Side-chain replacements in a minibinder against a DUF1284 protein

The surface covered by the binder comprised a helix near the target's C-terminus, the loop leading into it, and a neighbouring, mostly looped stretch from the N-terminal region. The target was a DUF1284 domain-containing protein from Hyphomicrobiales, and the binder was a helical miniprotein of 64 residues.

Target sequence: MTVELRGHHLLCMLTFVGKGYNPAFTANYLRIVERLNTGEDIRLVAGPDDICQCLIETEDEPHCFNDSVIERDASAIEEVQKVLGRALPMGEAFSLSGPEIAKLRAAYQEGRMQQACGGCEWQETCRAIARRGFPGACLQ

Starting binder sequence: SLFLYALKNPKLRMPFLMAVYFTFLDEIEEMAANGKITEEELEEYEAYAERLFEEFAAEIFRDQ

Co-folded model of the target and the binder:
């Protein structure tokens, strides 16, 4: 089984500490992170992904289709590939190892890749979590 | 409740609350590290901050 993720969620999940827009969104995100923690592969998708699914079902005009979010997806994928030193082709299954997740967190804490979060409502929260060393982050 | 009154976009409320909470924790941890408060006082302030965070978060979710 694979988890479908859009590009900017590769960054968001590094700082996810079990809090989100609303309880339903958060519960879904927790389930997805647990699937990744048990070793399920990731497949990058364009547009809405498994994390977005709850918002699509509950909102009249979900923000996950906004052009600005699509641009953040592309930027995030490029930056993650630079940090990991490998390609992450759209639609192909891959996994992130614990050391790779740690590498991404270290890079994020240093200020790398944070520009892909420009305009995100959670930007300051994510910066604060990273500054504190990712306390309570759910992805392992 | 004042941050809820000041915010006109409900989806910004949880991001804002989280940012304020972690900023406060950073500040009191720095105070403890500089000897301005005791470790016991730090623990008290952290417990209080967590309780306030939970109360405000519940209020935010009650409106949704």
């Amino acid at each position: 089984m694979t988890v479908e993720l859009r590009g900017h969620h590769l960054l968001c999940m590094l700082t996810f500490v079990g809090k989100g827009y609303n309880p339903a969104f958060t519960a879904n995100y927790l389930r997805i992170v647990e699937r990744l923690n048990t070793g399920e592969d990731i497949r990058l998708v364009a547009g809405p992904d498994d994390i977005c699914q709850c918002l699509i079902e509950t909102e009249d005009e979900p923000h996950c289709f906004n052009d600005s979010v699509i641009e953040r997806d592309a930027s995030a994928i490029e930056e993650v590939q630079k940090v990991l030193g490998r390609a992450l082709p759209m639609g192909e299954a891959f996994s992130l190892s614990g050391p790779e997740i740690a590498k991404l967190r270290a890079a994020y804490q240093e200020g790398r890749m944070q520009q892909a979060c420009g305009g995100c409502e959670w930007q300051e929260t994510c910066r604060a979590i990273a500054r504190r060393g990712f306390p309570g982050a759910c992805l392992q | 409740s004042l941050f809820l009154y000041a915010l006109k976009n409900p989806k910004l409320r949880m991001p804002f609350l989280m940012a304020v909470y972690f900023t406060f924790l950073d500040e009191i941890e720095e105070m403890a590290a500089n000897g301005k408060i005791t470790e016991e006082e730090l623990e008290e302030y952290e417990a209080y901050a967590e309780r306030l965070f939970e109360e405000f978060a519940a209020e935010i979710f009650r409106d949704q």

The structures and effects on binding described here came from structure prediction, and are best read as plausible estimates rather than measurements. Each mutant was made from, and compared with, the working design, meaning the best design found up to that point.

The first mutant changed Pro15 to Lys in the binder's second helix. The starting design could not be placed reliably on the target, so the proline had no assignable partners. Predicted binding was reduced, and Pro15 stayed. The mutant's placement was also uncertain, leaving no contacts to explain the loss.

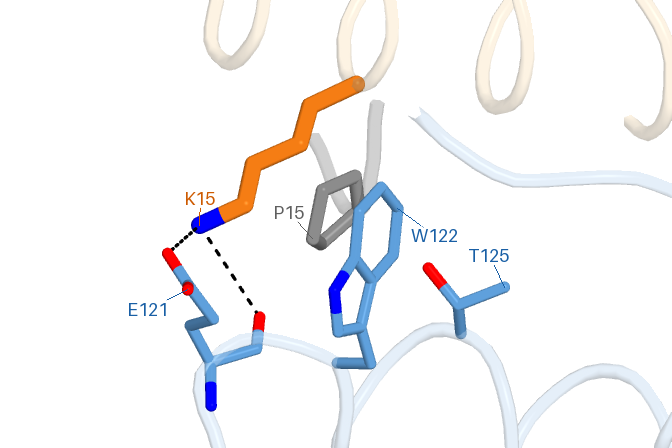
Binder Pro15 to Lys near target Glu121, Trp122 and Thr125, with the old side chain in gray, the new one in orange and target residues in blue. The close-ups each come from a single predicted structure, whose polar contacts are dashed; only those that persist from model to model count as bonds in the text.

Phe22 to Thr and Leu25 to Gly were made together in the same helix, again with no known contacts. The modelled interaction got weaker, and both were dropped. No dependable binding mode emerged. Lost hydrophobic surface or a helix loosened by glycine may have contributed, but the replacements were not tested separately.

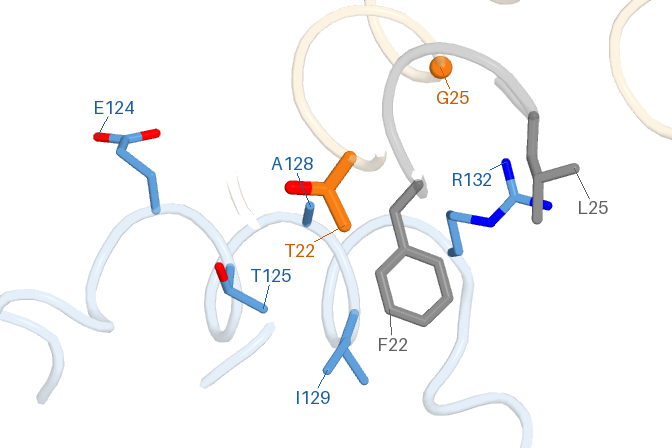
Binder Phe22 to Thr and Leu25 to Gly, with target Glu124, Thr125, Ala128, Ile129 and Arg132.

Phe22 to Tyr was next paired with Phe61 to His in the third helix, neither phenylalanine having defined partners. Predicted binding was essentially unchanged, and the starting design was retained. The binder's position remained unresolved.

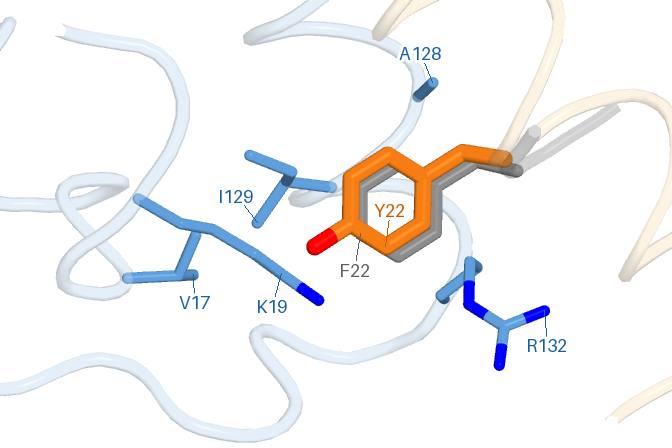
Binder Phe22 to Tyr, with target Val17, Lys19, Ala128, Ile129 and Arg132.

Met18 to Ala shortened a second-helix side chain whose contacts were likewise unknown. This mutant was expected to be a stronger binder and became the working design. It now had a well-defined place on the target, with Ala18 resting against target Trp122 and Thr125. Methionine had probably been too bulky to let the helix settle there.

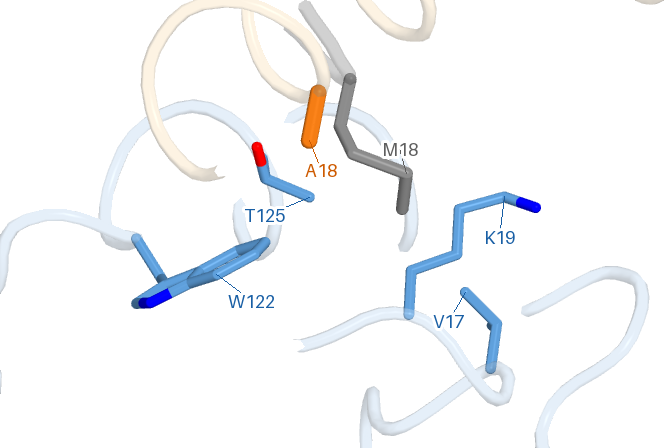
Binder Met18 to Ala, with target Val17, Lys19, Trp122 and Thr125.

Phe22 to Gly removed a ring that lay against target Val17, Lys19, Thr125 and Ile129. Predicted binding was greatly reduced, and the replacement was discarded. The binder could no longer be placed reliably. The ring had spanned the target's loop and helix, so its removal probably cost a central anchor, and glycine may also have destabilised the binder's helix.

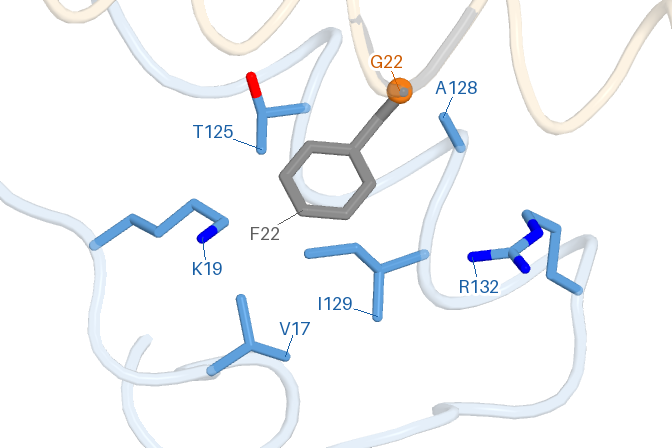
Binder Phe22 to Gly, overlaid on the earlier design's pose, with target Val17, Lys19, Thr125 and Ile129.

Asp26 to Thr, further along the second helix, replaced a residue that formed a salt bridge with target Arg131 and touched Arg132. The modelled interaction got stronger, and threonine was carried forward. It contacted both arginines and hydrogen-bonded to the backbone of target Ala128, while binder Glu30 gained a salt bridge to Arg131. A neutral residue may have fitted this spot better, with the charge pairing passing to a neighbour.

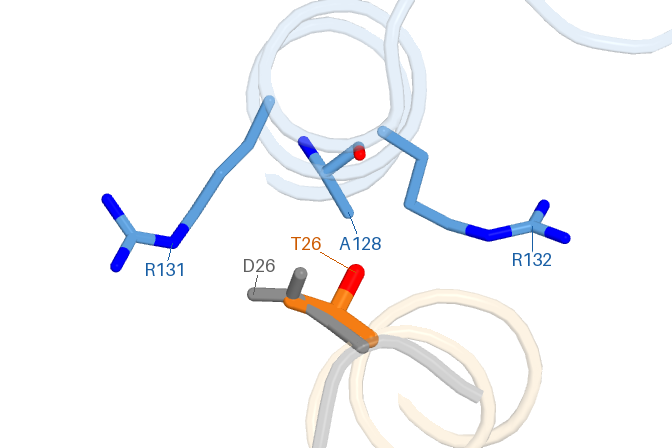
Binder Asp26 to Thr, with target Ala128, Arg131 and Arg132.

Phe22 to Tyr was then combined with Glu46 to Tyr. Phe22 sat among target Val17, Lys19, Thr125 and Ile129, whereas Glu46, in the third helix, only grazed target Arg132. Predicted binding was improved, and both tyrosines entered the working design. Each kept its predecessor's contacts. Binder Thr26 now leaned on target Ala128 and moved its hydrogen bond to Arg131, and the Glu30 salt bridge disappeared. These shifts did not clearly explain the gain, which could not be credited to either replacement alone.

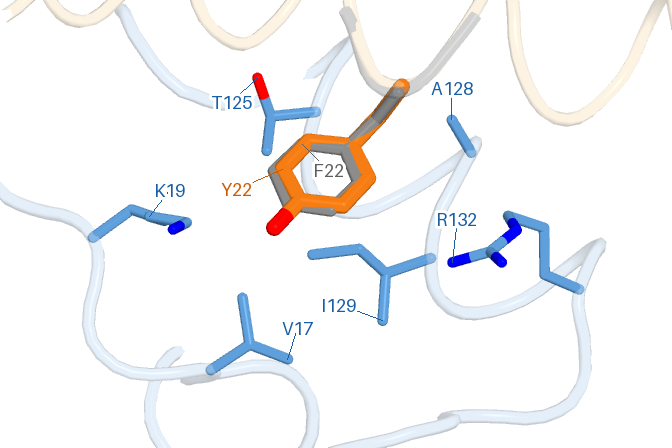
Binder Phe22 to Tyr, with target Val17, Lys19, Thr125, Ala128, Ile129 and Arg132.

Phe61 to Leu altered the third-helix residue lying against target Asn22 and Pro23. The modelled interaction stayed about the same, and Phe61 was kept. Leucine touched the same partners, and binder Glu30 regained its salt bridge to target Arg131. The contact at position 61 apparently did not require an aromatic ring.

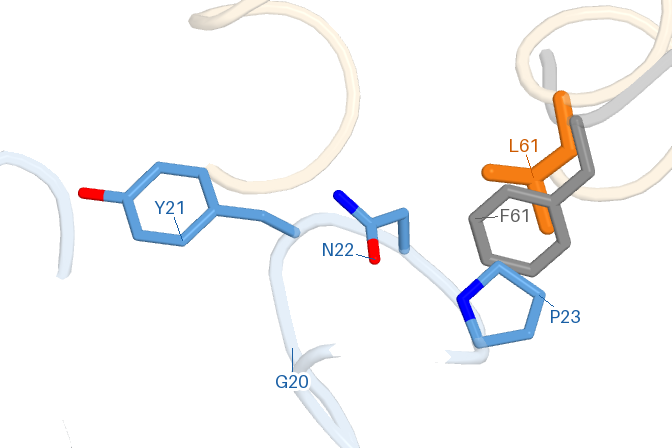
Binder Phe61 to Leu, with target Gly20, Tyr21, Asn22 and Pro23.

Met14 to Tyr and Phe53 to Tyr were introduced together. Met14, in the second helix, contacted target Tyr21 and Trp122, and Phe53, in the third, rested on target Lys19. The mutant was expected to be a much weaker binder and was set aside. It lost its defined position on the target. A rigid ring at 14 may have crowded the target's aromatics, or the hydroxyl at 53 may have been poorly accommodated.

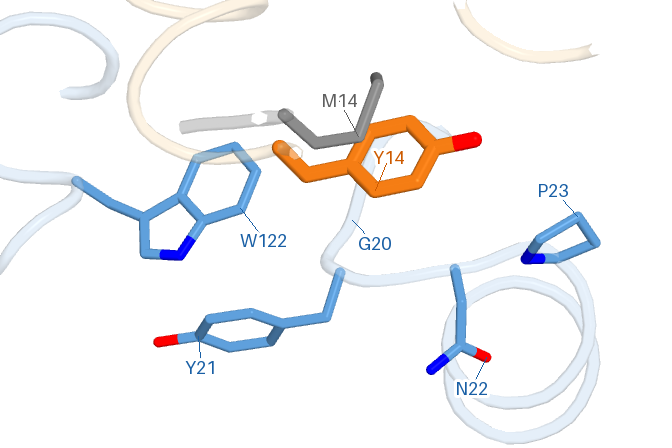
Binder Met14 to Tyr, with target Gly20, Tyr21, Asn22, Pro23 and Trp122.

Thr26 to Tyr exchanged a residue that touched target Ala128, Arg131 and Arg132 and hydrogen-bonded to Arg131. The replacement was predicted to improve binding and was adopted. Tyrosine lay against both arginines, without the hydrogen bond or the Ala128 contact. Aromatic rings pair well with arginine's flat guanidinium group, and the progression from Asp through Thr to Tyr suggested that broad contact mattered more here than an individual polar bond.

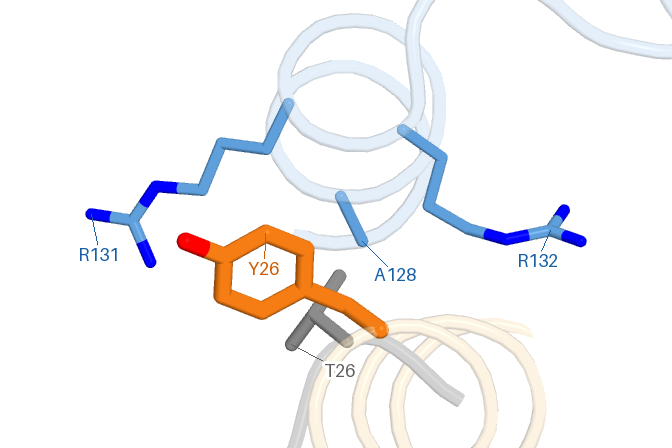
Binder Thr26 to Tyr, with target Ala128, Arg131 and Arg132.

Tyr48 to Glu placed a charge at a third-helix position with no consistent target contact. Predicted binding was unchanged, and Tyr48 remained. Glutamate found no partner either, which probably explained the indifference.

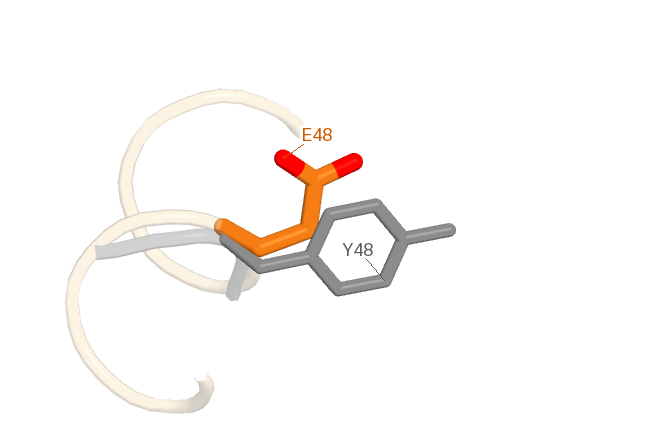
Binder Tyr48 to Glu, with no target residue close enough to be drawn.

Thr23 to Asp changed a second-helix residue that only brushed target Ala128. The modelled interaction got much weaker, so Thr23 was retained. The loss came despite a new salt bridge from the aspartate to target Arg131, and the contacts did not account for it. Possibly, partly stripping water from the carboxylate cost more than the ion pair returned.

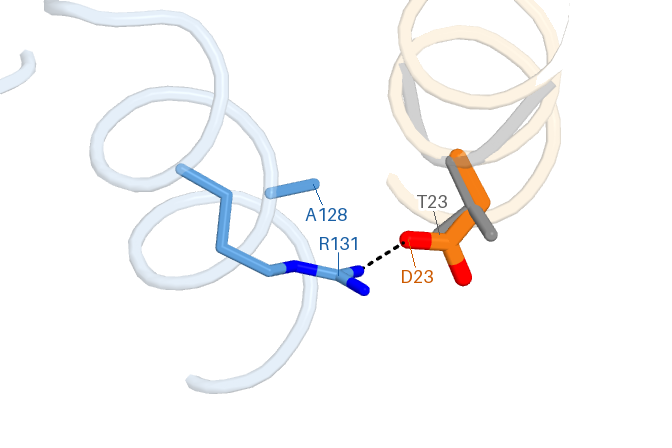
Binder Thr23 to Asp, with target Ala128 and Arg131.

Lys11 to Arg, early in the second helix, replaced the salt-bridge partner of target Glu121. Predicted binding was about the same, and lysine stayed. Arginine preserved the bridge and also reached target Tyr21, suggesting that either positive side chain served and the extra contact added little.

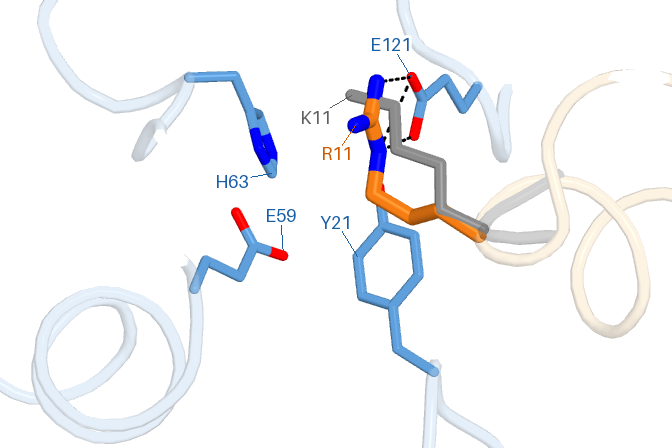
Binder Lys11 to Arg, with target Tyr21, Glu59, His63 and Glu121.

Ala19 to Met enlarged a second-helix residue whose backbone hydrogen-bonded to target Thr125. It was predicted to impair binding and was not kept. The hydrogen bond survived, and methionine added contact with target Glu124. As at position 18, a long side chain may have hindered the close approach of the helices.

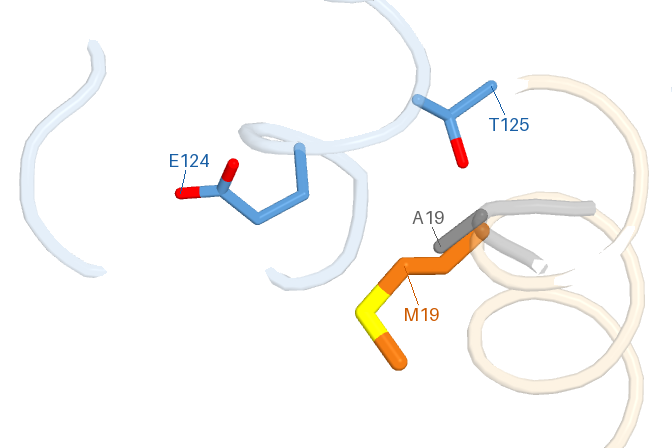
Binder Ala19 to Met, with target Glu124 and Thr125.

Phe56 to Tyr added a hydroxyl to a third-helix ring that made no lasting contact with the target. The modelled interaction was much as before, and the working design stood. Tyrosine also failed to engage the target, presumably leaving the interface undisturbed.

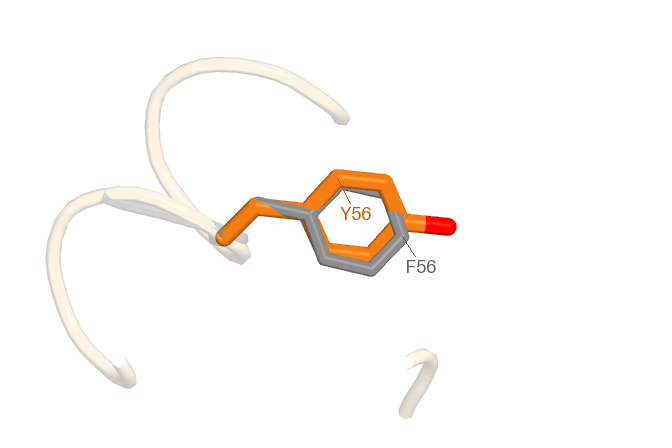
Binder Phe56 to Tyr, with no target residue near enough to be shown.

Glu43 to Lys reversed a third-helix charge that had no regular partner on the target. The mutant was expected to bind about equally well and was not taken forward. Lysine gained no partner, so the sign of this charge seemed unimportant.

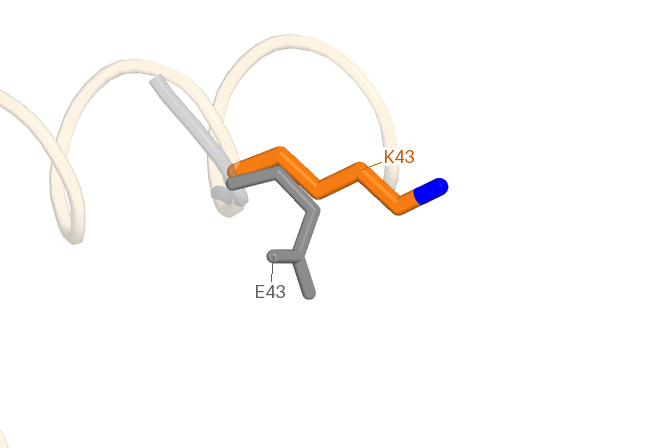
Binder Glu43 to Lys, with no target residue within drawing range.

Leu25 to Met replaced a second-helix side chain that leaned on target Arg132. Predicted binding was reduced, and Leu25 was kept. Methionine touched the same arginine, so the contacts offered no explanation, although branched, less flexible leucine may have held its place more readily.

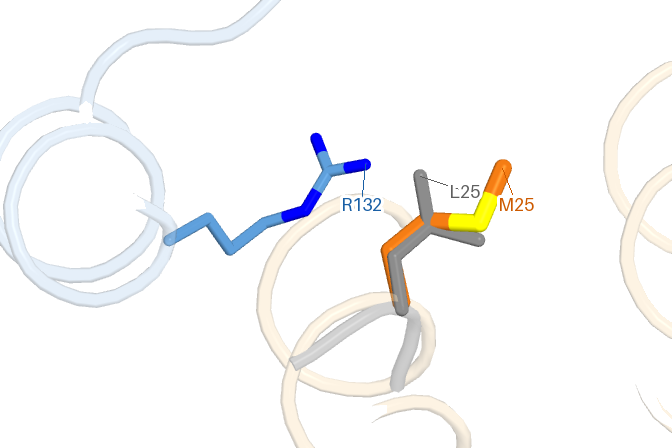
Binder Leu25 to Met, with target Arg132.

The best design overall carried Met18 to Ala, Phe22 to Tyr, Asp26 to Tyr (by way of Thr) and Glu46 to Tyr. It was expected to be a far stronger binder than the starting design, and its interface was modelled with confidence.

Final binder sequence: SLFLYALKNPKLRMPFLAAVYYTFLYEIEEMAANGKITEEELEEYYAYAERLFEEFAAEIFRDQ

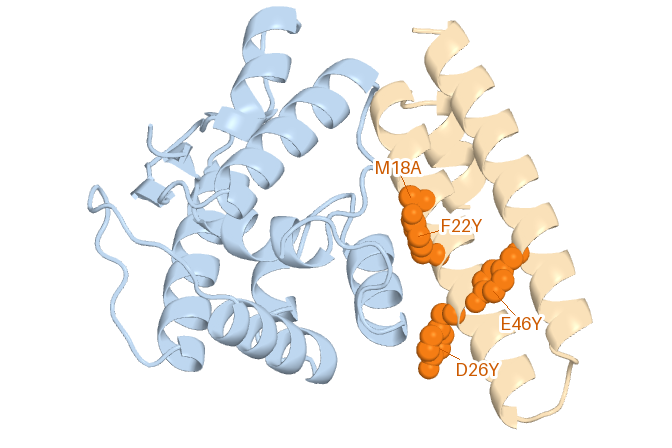
The final complex, with the target in pale blue, the binder in pale orange and side chains that differ from the start as orange spheres.

The predictions favoured an interface carried mainly by the binder's second helix. At one end, Lys or Arg at 11 paired with target Glu121, while binder Leu12, Met14 and Pro15 covered the patch formed by target Tyr21, Glu121 and Trp122. In the middle, small residues at 18 and 19 suited the approach to target Thr125, and an aromatic ring at 22 spanned target Val17, Lys19, Thr125 and Ile129. At the other end, binder Tyr26 lay against target Arg131 and Arg132, the latter also meeting binder Leu25 and forming a salt bridge with binder Glu29. The third helix supplied hydrophobic support, with Phe53 on target Lys19 and Phe or Leu at 61 on target Asn22 and Pro23.

The predictions disfavoured Lys at binder position 15, Met at 18, 19 or 25, loss of the ring at 22, and the pair of tyrosines at 14 and 53. They also disfavoured Asp at 23 or 26, where neutral side chains were preferred even though aspartate could form a salt bridge with target Arg131.